The surface this antibody Fv covers on Ferredoxin-2, from unclassified Bacillota, is a largely nonpolar patch of helices and loops bordered by charged residues. All structures and outcomes described here are computed predictions, plausible but untested by experiment.

Target: MILAGDPEAPVLVRREWCKGCGICIAMCPKKVLEAEPDGKALVARPEDCIKCEMCEIMCPDFAVRVVAKKAAAPAQGREAVHDGK

Starting design: VH: DVQLQESGPSLVKPSQTLSLTCSVTGDSVSRNFWSWIRKFPGNRLEYMGYVLHRGRTYYNPSLKSRISITRDTSKNQYYLDLNSVTTEDTATYYCANGLLGYWGQGTLVTVSA VL: DIVLTQSPATLSVTPGNSVSLSCRASQSVDIMLHWYQQKSHESPRLLIKFADELESGIPSRFSGSGSGTDFTLSINSVETEDFGMYFCQQMYKSPWTFGGGTKLEIK

Binder residues carry H: for the heavy chain or L: for the light chain, and target residues have no prefix. Numbering runs sequentially along each chain.

## Mutant 1

L:M32, in CDR-L1, rests against P29 and M54, while L:E53, in CDR-L2, forms a salt bridge with K31. Is the predicted effect of L:M32F + L:E53D on affinity enhancing, neutral or detrimental?

Enhancing, so this mutant becomes the incumbent, the best design so far and the base for further substitutions. L:F32 keeps both contacts and adds C52, and L:D53 retains the salt bridge, although L:W96 loses M27. The ring may fill this nonpolar site better, but this pair alone cannot separate the two effects.

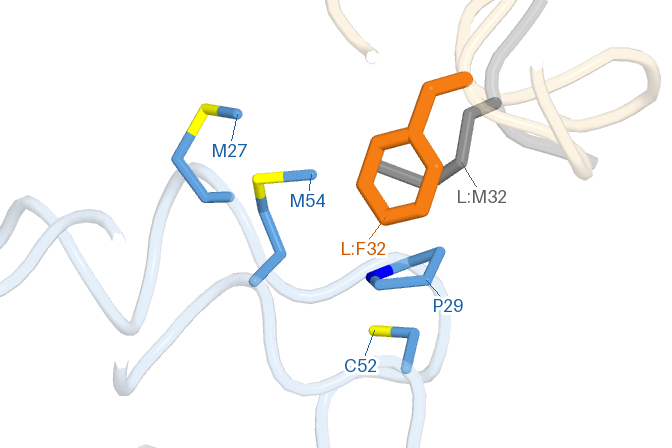
L:M32F is shown with the old side chain in gray, the new one in orange, and target residues M27, P29, C52 and M54 in blue. These views use one predicted model apiece and draw its polar contacts as dashes; only those that persist from model to model count as bonds in the text.

## Mutant 2

H:Y50, in CDR-H2, only grazes M58. Is H:Y50F predicted to bind more strongly than the incumbent, or more weakly?

Neither; it is modelled as about equivalent, and tyrosine stays. Phenylalanine grazes M58 too, suggesting that the hydroxyl contributes little. Elsewhere, L:D30 gains a salt bridge with K70.

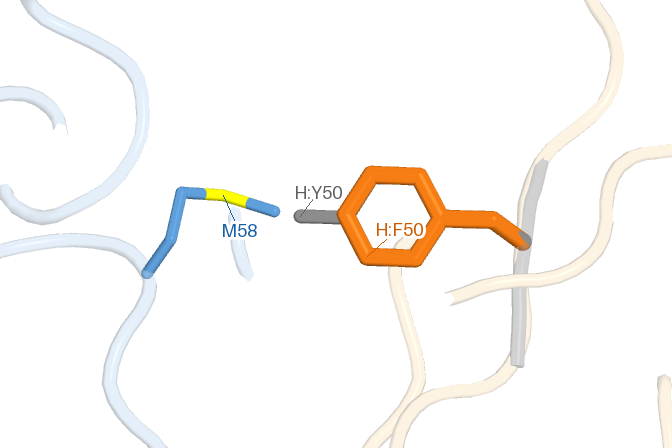
H:Y50F is shown beside M58, with the old binder laid onto the new pose.

## Mutant 3

H:L99, in CDR-H3, lies against A26, and L:Y92, in CDR-L3, brushes M54. How does H:L99Q + L:Y92F affect the computed favorability of binding?

It is essentially unaffected, and the incumbent stands. H:Q99 still meets A26, L:F92 settles against M54 and L:M91 gains M27, but L:D53 loses its bridge to K31. The gains and the loss may cancel.

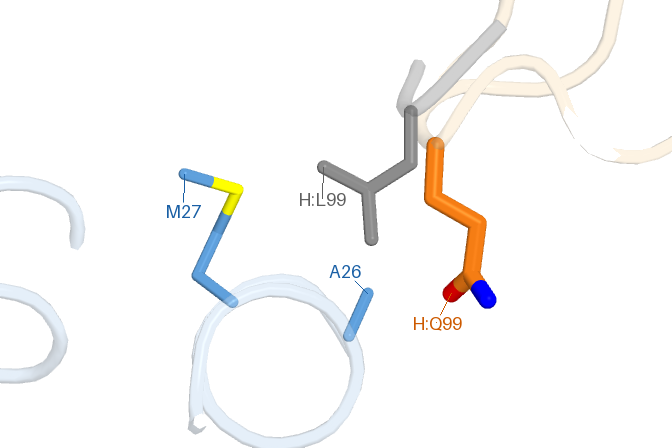
H:L99Q is shown with A26 and M27.

## Mutant 4

H:R54, in CDR-H2, pairs with D61 but sits near the like charge of K19. L:D30, in CDR-L1, has no steady partner. Should H:R54K + L:D30W enhance predicted affinity, leave it alone or harm it?

It enhances predicted affinity, and both substitutions carry forward. The pose shifts, H:K54 keeps the D61 bridge without crowding K19, and L:W30 lies against I50, C52 and K70. Reduced repulsion, added packing or both could be responsible.

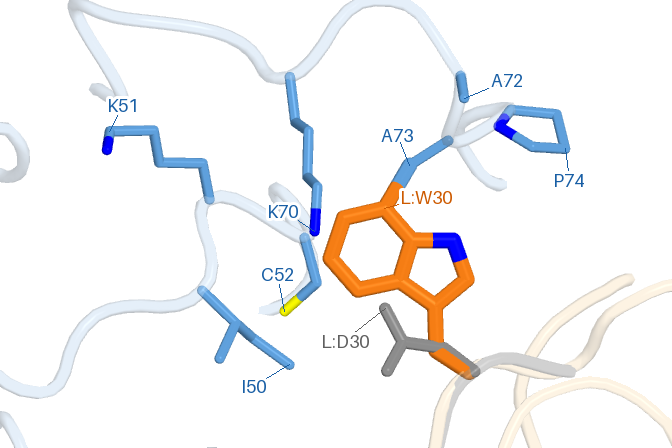
L:D30W is shown near I50, K51, C52 and K70, with the old binder laid onto the new pose.

## Mutant 5

L:W30 now spans I50, C52 and K70. Does L:W30V make a stronger or a weaker binder in the model?

Neither; predicted binding is about the same, and tryptophan stays. Valine makes only a faint contact with I50, so the large ring's packing appears dispensable.

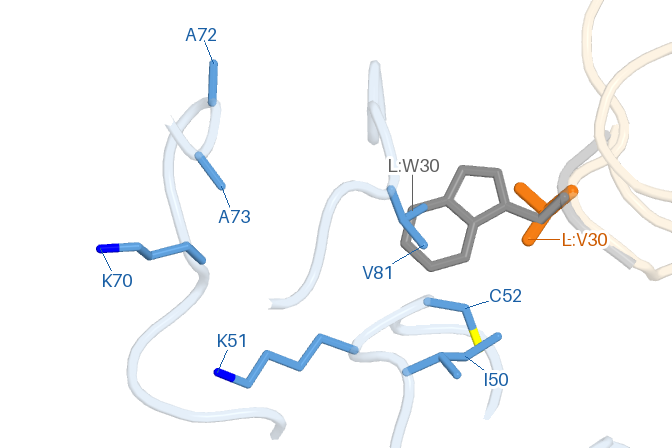
L:W30V is shown near I50, K51, C52 and K70.

## Mutant 6

L:F32 contacts P29, C52 and M54. What does the reversion L:F32M do to the computed favorability of binding?

It goes down, so phenylalanine is retained. Methionine reaches P29 and M54 but loses C52. This single substitution isolates the position and suggests that a broad, rigid ring covers the site better than a flexible chain.

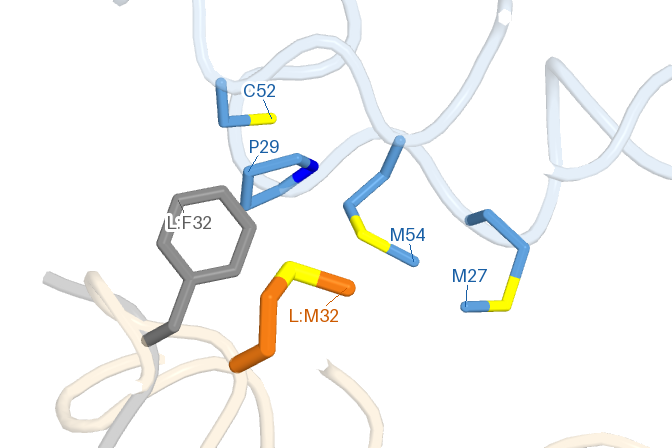
L:F32M is shown with M27, P29, C52 and M54.

## Mutant 7

In CDR-H1, H:N32 skims C21, G22, I23 and A26, while H:F33 nestles against I23, M27 and M58. Is H:N32Y + H:F33Y enhancing, neutral or detrimental for predicted affinity?

Neutral, and neither substitution is kept. H:Y32 makes a backbone-to-backbone hydrogen bond with C21 and rests on G22. However, H:Y33 only brushes I23 and M27, and H:L99 loses A26. Gains at one position may offset a hydroxyl poorly suited to the nonpolar site next door.

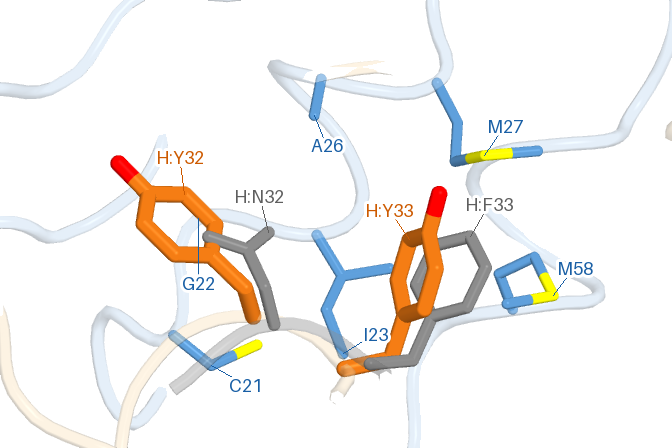
H:N32Y + H:F33Y is shown with C21, G22, I23, A26, M27 and M58.

## Mutant 8

L:F32 covers P29, C52 and M54, and L:F50, in CDR-L2, covers M27, C28 and P29. Is L:F32V + L:F50W expected to be a stronger or a weaker binder?

A far weaker one, by prediction, and it is dropped. The model cannot place it reliably, so no contacts explain the loss. Valine may leave a gap and tryptophan may crowd the surface around P29, but their effects cannot be separated.

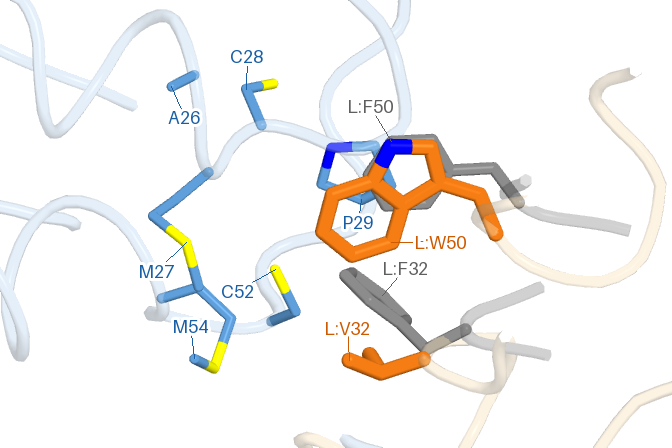
L:F32V + L:F50W is shown with M27, C28, P29, C52 and M54.

## Mutant 9

L:S94, in CDR-L3, lightly touches E79, while L:F32 occupies its site at P29, C52 and M54. How does computed binding favorability respond to L:F32K + L:S94T?

It falls sharply, and the incumbent stands. No dependable pose emerges. Burying a lysine charge among nonpolar residues is a plausible cause, although the threonine is not tested alone.

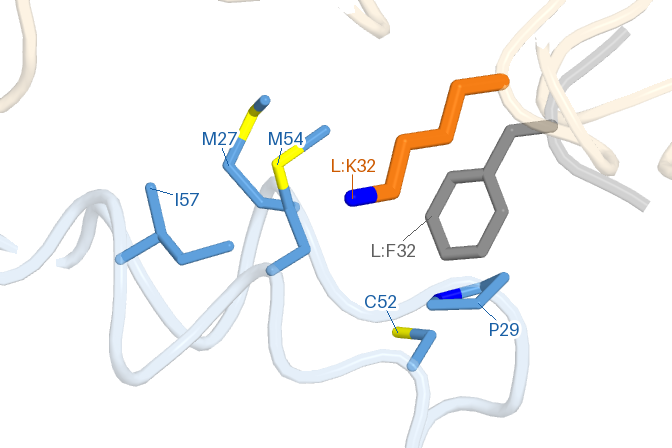
L:F32K is shown with M27, P29, C52, M54 and I57.

## Mutant 10

L:I31, in CDR-L1, touches P29 and I50. Is trimming it with L:I31V predicted to be enhancing, neutral or detrimental?

Enhancing, and valine joins the incumbent. It keeps P29 and gives up I50, so the contacts alone do not explain the gain. A smaller side chain may let the loop settle more comfortably.

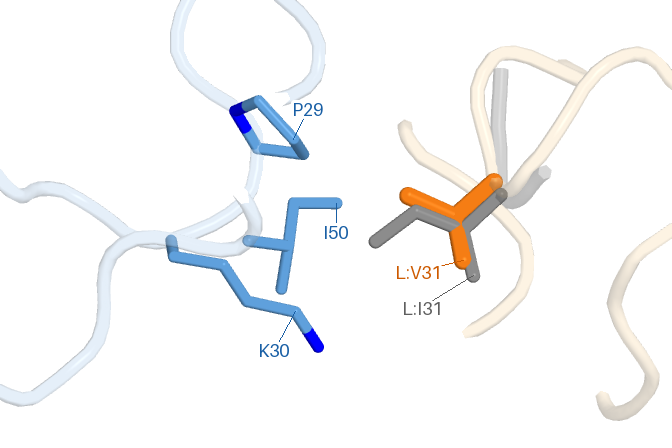
L:I31V is shown with P29, K30 and I50.

## Mutant 11

L:V31 contacts only P29. Does the model make L:V31W a stronger binder than the incumbent, or a weaker one?

A weaker one in the model, so valine stays. Tryptophan reaches K30 and I50 but leaves P29. Since isoleucine also trails valine, this position seems to suit a compact group seated on P29.

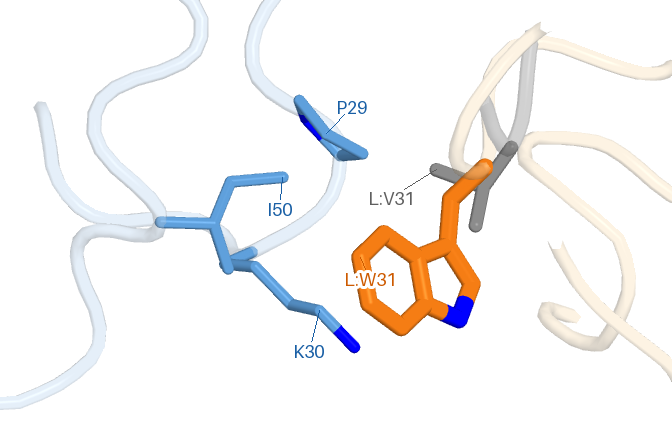
L:V31W is shown with P29, K30 and I50.

## Mutant 12

In the incumbent, H:Y50 rests on M58, and L:W30 on I50, K51 and C52. How does H:Y50W + L:W30F affect the predicted favorability of binding?

It goes down, and the pair is discarded. In a shifted pose, H:W50 meets A80, L:F30 grazes A72, H:R56 gains V81, and L:Y92 trades M54 for P74. L:W96 loses M58. Contacts near the target's C-terminus seem a poor exchange for the methionine patch. Because L:W30 tolerates replacement by valine, the bulkier H:W50 is the likelier cause, though this is unproven.

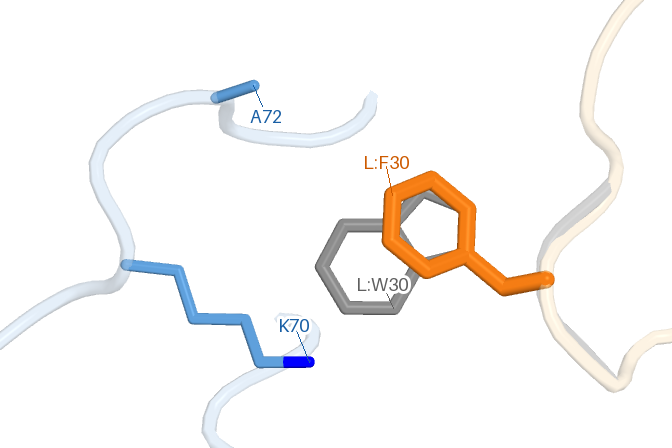
L:W30F is shown with K70 and A72, with the old binder laid onto the new pose.

## Mutant 13

H:L52, in CDR-H2, sits against I23 and P60, and H:L99 against A26. Is the modelled effect of H:L52V + H:L99I on affinity enhancing, neutral or detrimental?

Enhancing, and both carry forward. H:V52 keeps both partners, while H:I99 lightly touches A26 and M27. The contacts offer no clear explanation. Beta-branched side chains may steady the loops, but neither substitution can take the credit alone.

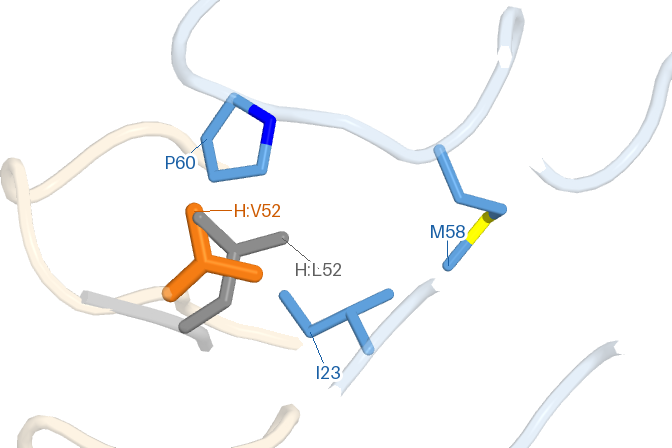
H:L52V is shown with I23, M58 and P60.

## Mutant 14

In CDR-H1, H:R31 skims G20 and C21, and the H:N32 backbone hydrogen-bonds to that of C21. Is H:R31K + H:N32F predicted to bind more strongly or more weakly?

Neither; it is modelled as roughly equivalent and is not adopted. H:K31 skims the same residues, H:F32 keeps the bond and adds G22, and H:R56 gains F62. A bond made through the backbone may explain why asparagine, tyrosine and phenylalanine all appear acceptable here.

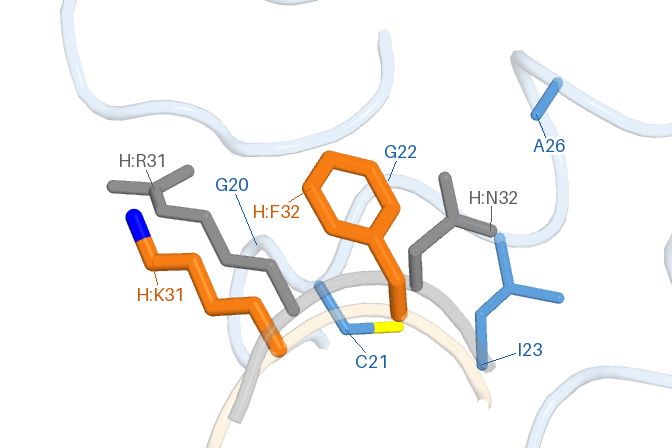
H:R31K + H:N32F is shown with G20, C21, G22, I23 and A26.

## Mutant 15

L:V31 and L:F32 both contact P29, and the ring also meets C52 and M54. What happens to computed binding favorability with L:V31I + L:F32L?

It drops steeply, and the incumbent stays. L:I31 touches P29 and I50, while L:L32 holds C52 and M54 but loses P29. Isoleucine has already fared worse than valine, and removing the neighboring ring probably compounds the cost.

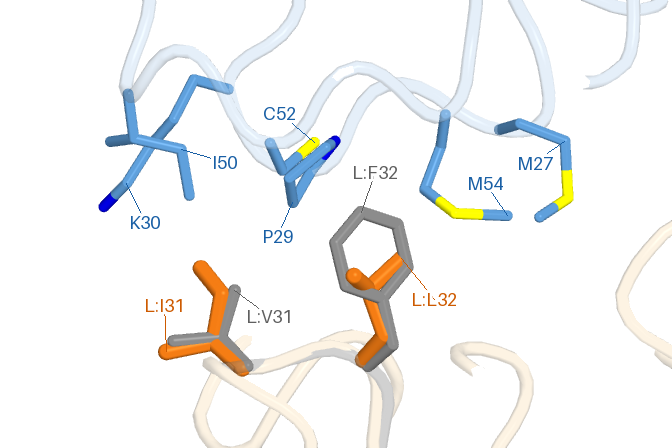
L:V31I + L:F32L is shown with P29, I50, C52 and M54, with the old binder laid onto the new pose.

## The resulting design

The best design is mutant 13, carrying H:L52V + H:R54K + H:L99I + L:D30W + L:I31V + L:M32F + L:E53D. It is predicted to bind far better than the starting design, with a confidently modelled interface.

Final design: VH: DVQLQESGPSLVKPSQTLSLTCSVTGDSVSRNFWSWIRKFPGNRLEYMGYVVHKGRTYYNPSLKSRISITRDTSKNQYYLDLNSVTTEDTATYYCANGILGYWGQGTLVTVSA VL: DIVLTQSPATLSVTPGNSVSLSCRASQSVWVFLHWYQQKSHESPRLLIKFADDLESGIPSRFSGSGSGTDFTLSINSVETEDFGMYFCQQMYKSPWTFGGGTKLEIK

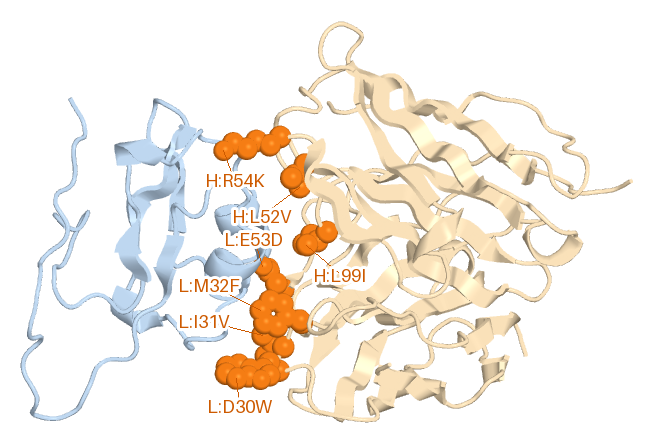
The final complex is shown with the target in pale blue, the binder in pale orange, and side chains that differ from the start as orange spheres.

## What the target wants

The predictions favor aromatic coverage of the nonpolar center. The clearest preference is for L:F32 over P29, C52 and M54, beside a compact L:V31. L:F50 covers M27, C28 and P29, while H:F33, H:Y50 and L:W96 gather around M58, and the small, nonpolar H:V52 meets I23 and P60.

At the rim, the favored design pairs opposite charges, H:K54 with D61 and L:D53 with K31, and makes hydrogen bonds from H:H53 to D61 and from the H:N32 backbone to C21. L:W30 and H:N32 appear to allow some variety in side chain.

The predictions argue against enlarging L:V31 or replacing L:F32 with an aliphatic or charged residue. Tryptophan at position 50 of either chain also warrants caution, although that evidence, like the evidence against charge, comes only from paired substitutions.